# Fitting a Minibinder to a Hydrophobic Surface with a Charged Rim

How does a small helical protein cover an oily surface bordered by lysines and arginines? It must bury nonpolar side chains without crowding them, while leaving the charges either water or a partner. That is the problem posed by this site on a DUF2442 domain-containing protein from Bacteroidota.

Target sequence: MSTLDKTSDNKIINKRSKDPFDRLIFEKGLRATEIMVNKKLRTMVVLLNNGIVIKVPIDLYNGLKNATQEQLNKWELISGGVGIHWKSLNEDLSLKGLIKESVMASALNRLEGKTKGELSIF

Starting binder: MSIEEVLEEIYKEVEEIADKSPKGSPVALSKVFELAAEAYEQVVLRAKSPEELEKGEKIFDKYKNKIFEILVDLFDN

All structures and binding effects here are computed predictions, not measurements. Each trial makes substitutions in the parent sequence, the best binder so far, and is compared with it.

## 1. E41D

Binder E41, on helix 2, forms salt bridges with target R110 and K114 and lies against L111. What happens if it is one carbon shorter?

Predicted binding is weaker, and no reliable pose emerges. Aspartate keeps the charge but probably lacks the reach, so E41 stays.

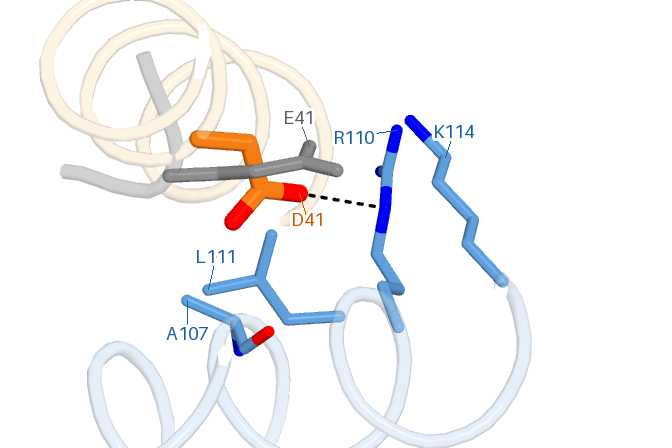
E41D beside target R110, L111 and K114, with the old side chain gray, the new one orange and target residues blue. Here and below, any dashes link polar atoms that lie close in one sampled model; the description keeps to bonds found in a majority of the models.

## 2. A37L

Binder A37 sits against target S106 and A107. How does leucine fare at this point on helix 2?

Predicted affinity falls. The binder cannot be placed with confidence, suggesting that the helices approach too closely for leucine.

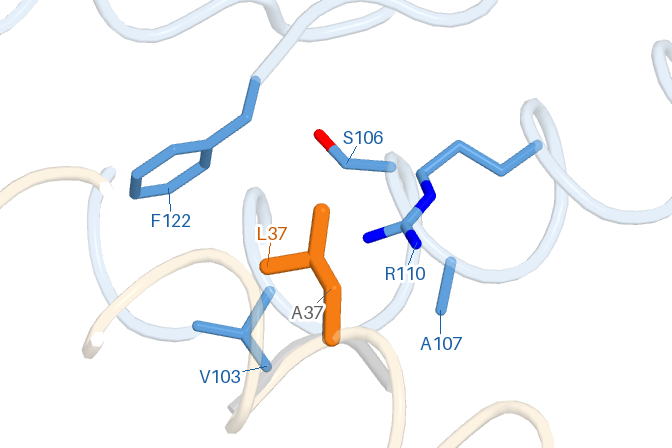
A37L with target V103, S106, A107 and R110.

## 3. A36Y

Next door, binder A36 touches target V103. What does a tyrosine do here?

The substitution is predicted to be deleterious. The pose becomes uncertain, plausibly because a ring cannot fit where a methyl group sat.

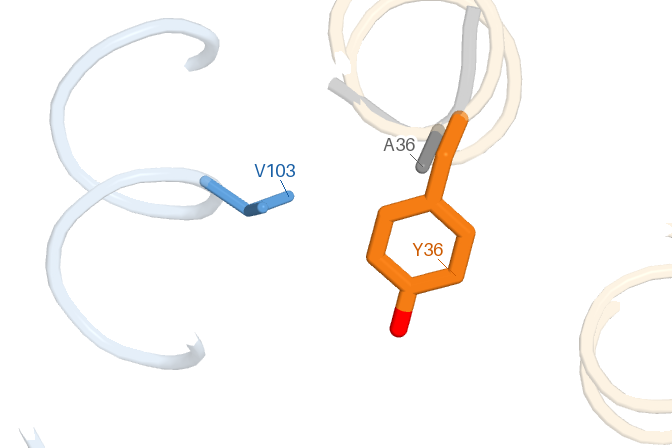
A36Y with target V103.

## 4. E41D+L71K

Binder L71, on helix 3, contacts target L24. What if it becomes lysine while E41, the partner of target R110 and K114, is shortened again?

Predicted binding is reduced, with no dependable pose. E41D is unfavorable alone, so the lysine's effect cannot be separated out.

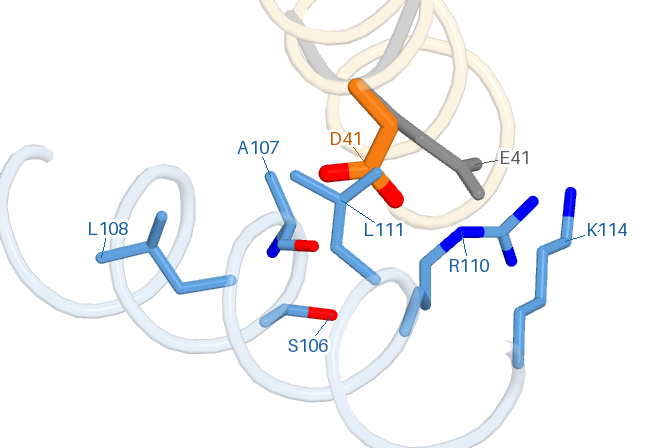
E41D overlaid on the parent's pose, near target R110, L111 and K114.

## 5. K64S

Binder K64, on helix 3, rests on target F21. What follows from trimming it to serine?

Predicted binding is stronger, and K64S enters the parent sequence. Serine only grazes F21, so packing does not explain the gain. Removing a positive charge near a basic surface may help.

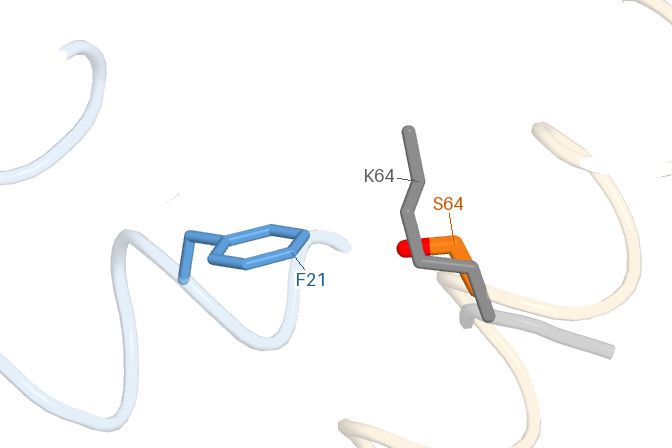
K64S with target F21.

## 6. F33M

Binder F33, on helix 2, meets target I52, I54 and I99. Can flexible methionine stand in for the ring?

Predicted binding is essentially unchanged, and F33 stays. Methionine just brushes target I54, I99, S102 and V103, so a large nonpolar side chain may suffice without an exact fit.

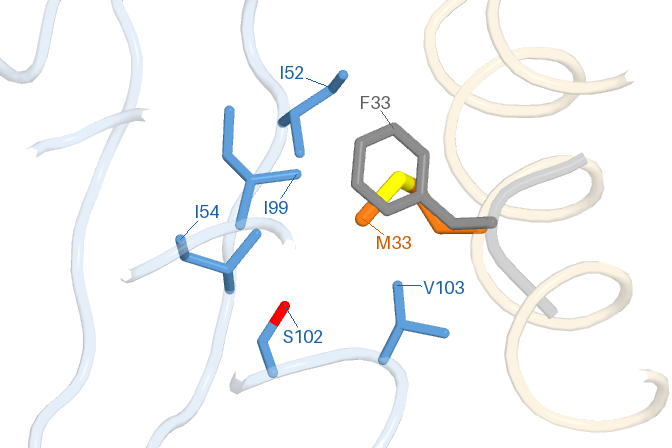
F33M among target I52, I54, I99, S102 and V103.

## 7. F68Y

From helix 3, binder F68 reaches target P20, F21, L24, I99 and V103. What difference does one hydroxyl make?

Predicted affinity falls. Tyrosine retains only P20 and F21, while binder A36 loses target V103 and binder V72 loses target K28. This hydrophobic hollow probably accommodates a polar tip poorly.

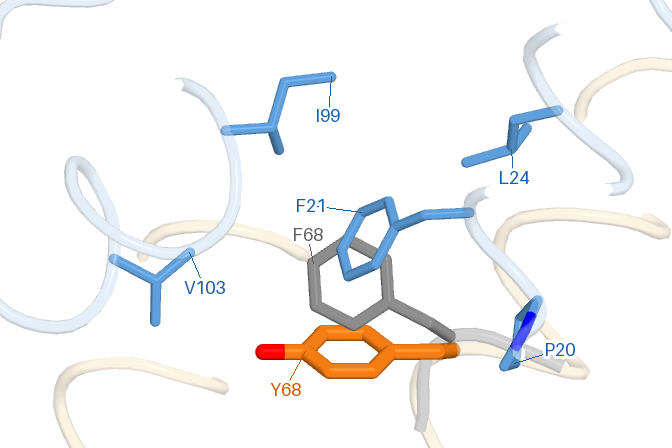
F68Y with target P20, F21, L24, I99 and V103.

## 8. Y40L

Binder Y40, on helix 2, covers target M104, A107 and L108. How does leucine suit these nonpolar neighbors?

The variant scores below the parent sequence. Leucine misses L108, and binder A36 and F68 both lose target V103, although binder E38 gains a salt bridge to target R110. The broader ring may help seat the whole interface.

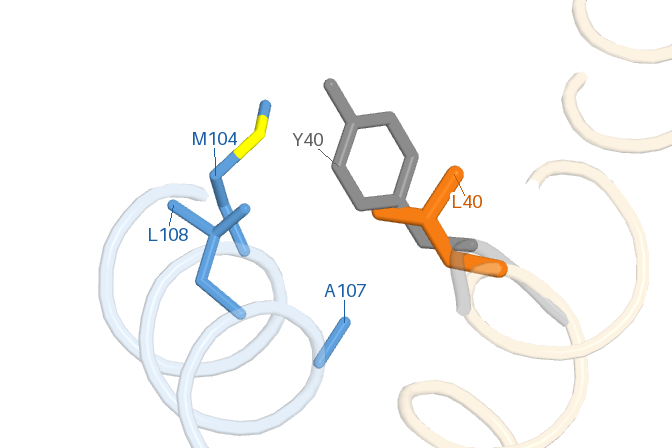
Y40L with target M104, A107 and L108.

## 9. N65D+V72E

On helix 3, binder N65 touches target P20, and V72 touches target P20, R23, L24 and K28. What if both become acids?

Predicted binding is much weaker. E72 pairs with target R23 but approaches target E27, while D65 lies near target D19. Repulsion may outweigh the new salt bridge, though this trial cannot apportion the loss.

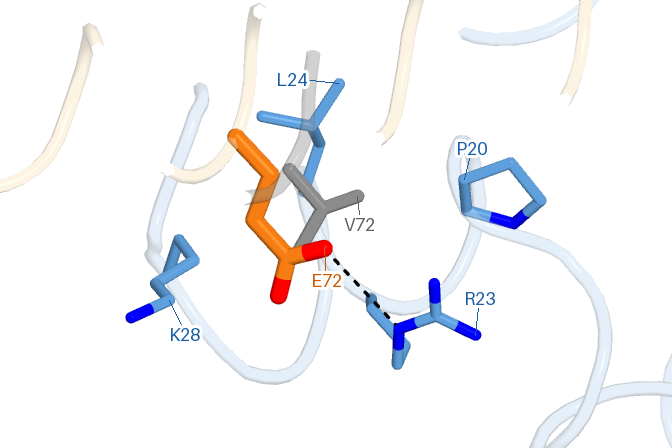
V72E with target P20, R23, L24 and K28.

## 10. E41Y+F68L

Binder E41 bridges target R110 and K114, and binder F68 fills the hollow around target F21 and I99. Suppose the first gains a ring and the second loses one?

Predicted affinity falls sharply, and no convincing complex forms. Lost charge pairing and an underfilled hollow could both contribute.

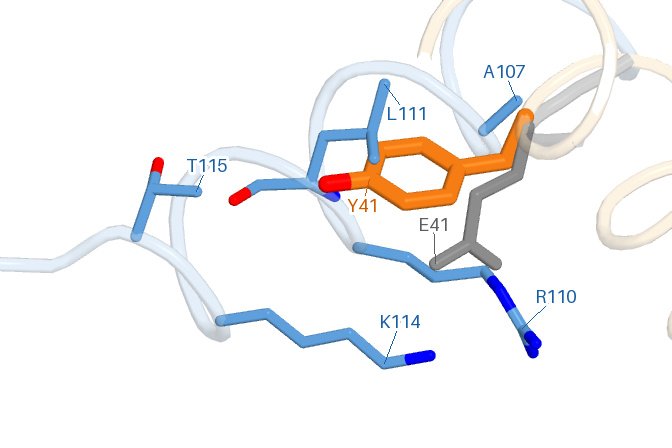
E41Y overlaid on the parent's pose, near target R110, L111 and K114.

## 11. V44F+L45E

Binder V44 and L45, on helix 2, both lean on target L111. How do phenylalanine and glutamate compare?

The pair is predicted to be strongly deleterious, leaving the pose unresolved. Added bulk, a charge against leucine, or both may spoil this contact.

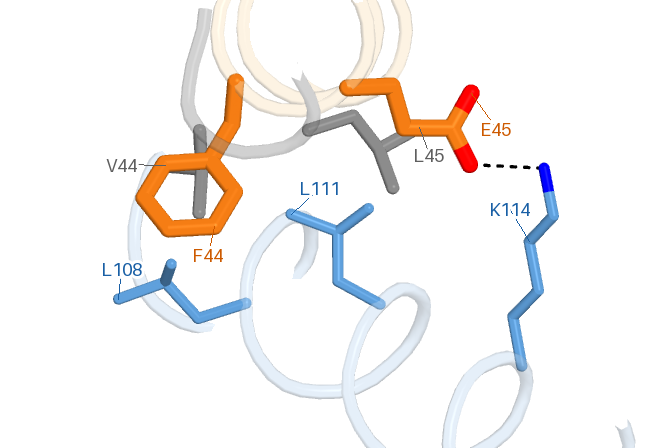
V44F+L45E with target L108, L111 and K114.

## 12. S64D

Binder S64 makes only glancing contact with target F21. What does a negative charge do here?

Predicted affinity rises, and D64 is carried forward. Aspartate sits against F21, while binder F33 trades target I52 for S102 and V103. The progression from lysine through serine to aspartate suggests an electrostatic preference, perhaps owing to target K100.

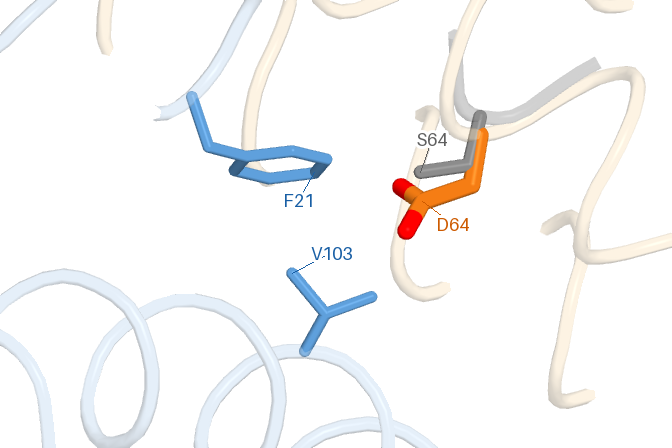
S64D with target F21 and V103.

## 13. P26L+S49F

Neither binder P26, in helix 2, nor S49, in a loop, touches the target consistently. Do larger hydrophobic residues there matter?

Predicted binding is improved, and both join the parent sequence. L26 reaches target N50, whereas F49 finds no lasting partner. Leucine is the likelier contributor, but neither substitution is tested alone.

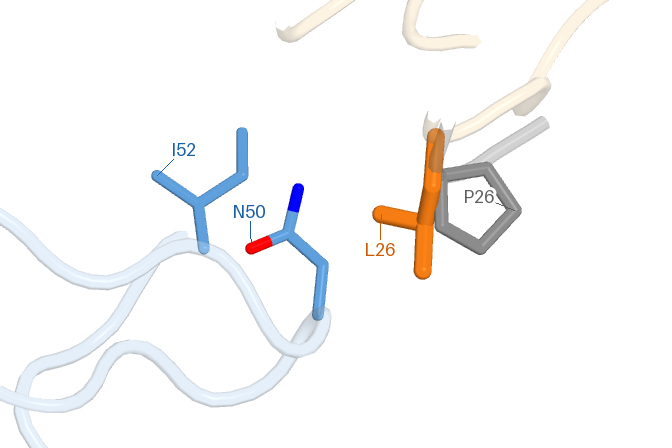
P26L with target N50 and I52.

## 14. L29Q+E38S

On helix 2, binder L29 rests on target I52, and binder E38 skims target R110. What comes of two neutral polar replacements?

Predicted binding is far stronger, and both are kept. Q29 retains I52 and hydrogen-bonds to target N50, while S38 hydrogen-bonds to R110. Binder L26 shifts from N50 to I52, and binder D64 gains a salt bridge with target K100. Better polar pairing probably helps, though neither substitution can claim the credit alone.

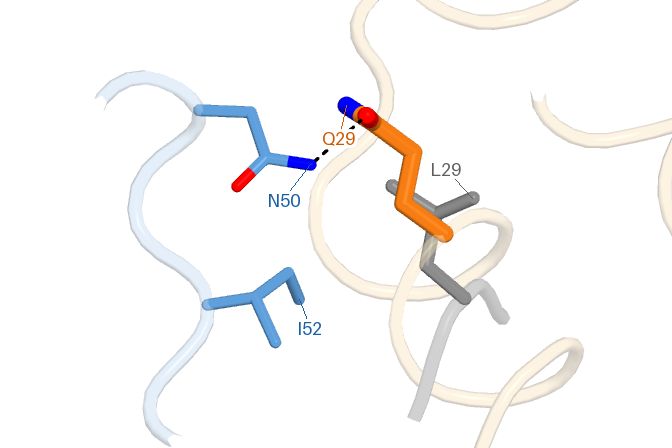
L29Q with target N50 and I52.

## 15. E41K+E69R

Binder E41 pairs with target R110 and K114, and binder E69, on helix 3, now pairs with target R23. What if both charges are reversed?

Predicted binding is greatly reduced, with no trustworthy pose. The likely cause is repulsion replacing attraction at both ends of the site.

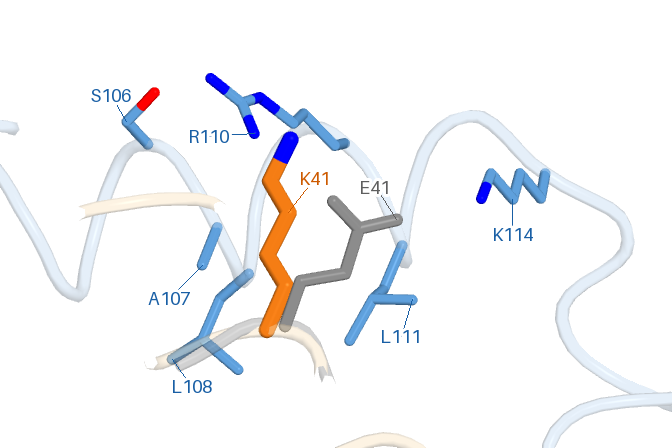
E41K overlaid on the parent's pose, near target R110, L111 and K114.

## 16. V72E

Binder V72 still contacts target P20, R23, L24 and K28. How does glutamate fare on its own?

It is predicted to be about neutral, so V72 stays. Salt bridges to target R16 and R23 may be offset by nearby target E27. This points toward N65D as the liability in trial 9, although the parent sequence has since changed.

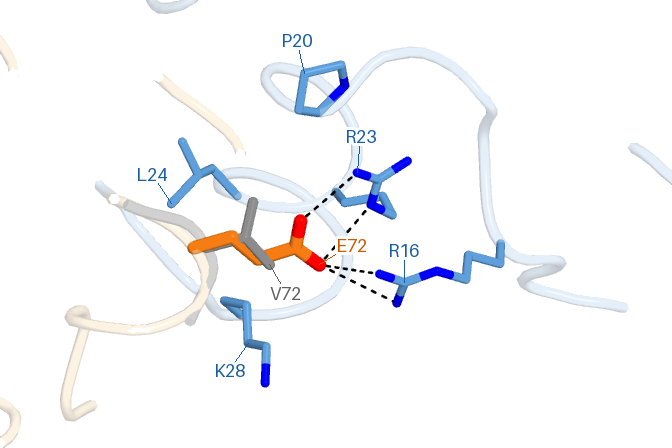
V72E with target R16, P20, R23, L24 and K28.

## 17. E41P+L71I

Binder E41 holds target R110 and K114, while binder L71 meets target L24. What do proline and isoleucine bring?

The variant scores far below the parent sequence, and its placement is uncertain. Proline removes the charge and may distort helix 2; isoleucine's share is unknown.

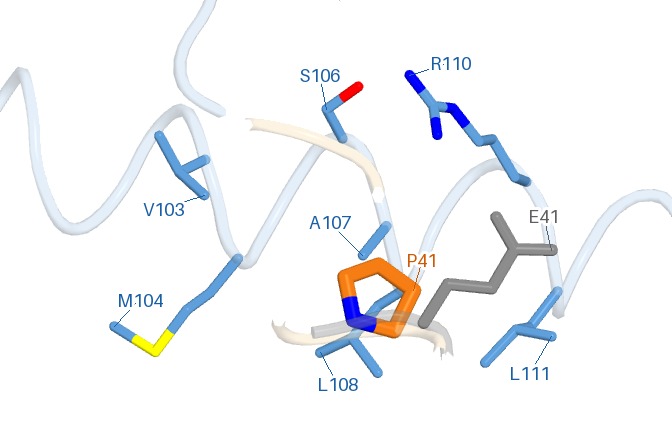
E41P overlaid on the parent's pose, near target A107, R110 and L111.

## 18. F33L+L71V

Binder F33 now lies on target I52 and I54, and binder L71 on target L24. What happens when both shrink but stay nonpolar?

Predicted binding is weaker. V71 keeps L24, but L33 scarcely reaches I52, and binder Q29 loses its packing against target N50. Shorter reach at position 33 would fit methionine's earlier tolerance, though valine may also contribute.

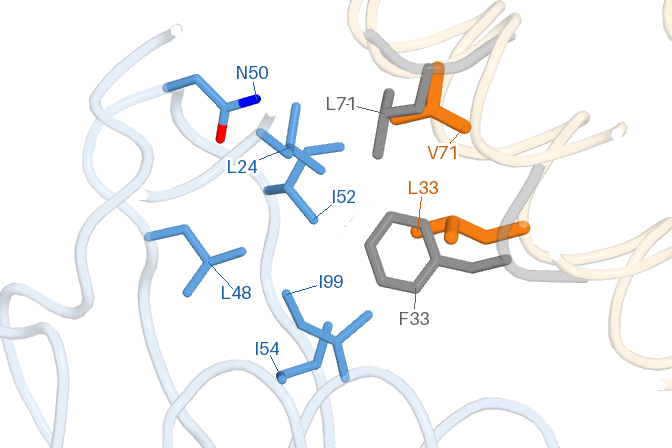
F33L+L71V with target L24, N50, I52 and I54.

## 19. N65Y

Binder N65 touches target P20. What does an aromatic ring change?

Predicted binding is about the same, and N65 stays. Tyrosine hydrogen-bonds to target D19 and lies against D19, P20 and F21. The contacts do not explain the absence of a gain.

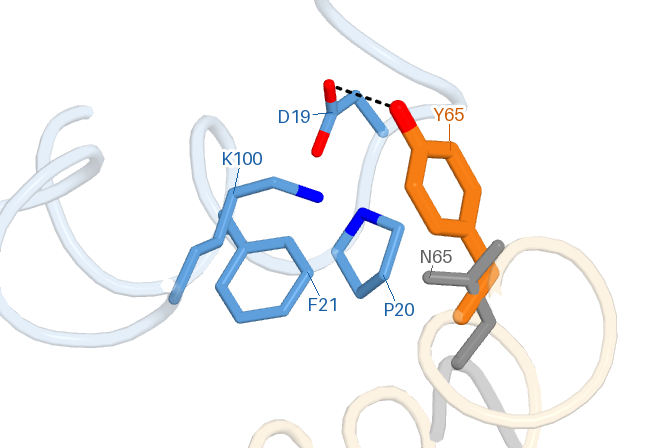
N65Y with target D19, P20, F21 and K100.

## What does this target want?

The best design carries P26L+L29Q+E38S+S49F+K64D. Its predicted binding is far stronger than the starting binder's, and its interface is modelled with confidence.

Final binder: MSIEEVLEEIYKEVEEIADKSPKGSLVAQSKVFELAASAYEQVVLRAKFPEELEKGEKIFDKYDNKIFEILVDLFDN

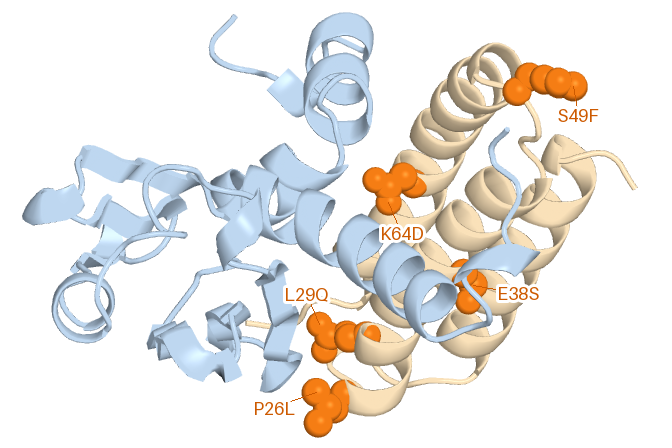
The final complex, with the target pale blue, the binder pale orange and side chains that differ from the start as orange spheres.

The predictions favor a closely fitted nonpolar center. Binder F68 occupies the hollow formed by target P20, F21, I99 and V103, and binder Y40 spans target M104, A107 and L108. Binder position 33 accepts phenylalanine or methionine, positions 36 and 37 favor small alanines, and V44 and L45 cover target L111.

At the rim, they favor glutamate at binder position 41 for target R110 and K114, and aspartate at binder position 64 for target K100. Binder Q29 and S38, tested together, supply hydrogen bonds to target N50 and R110, while binder L26 extends the packing to target G51 and I52.

In the binder, they disfavor bulk at 36 or 37, a hydroxyl on F68, leucine at 40 and a shorter acid at 41. Paired substitutions also caution against reversing the charges at 41 and 69, shrinking 33 and 71 together, or placing acids at 45 or 65.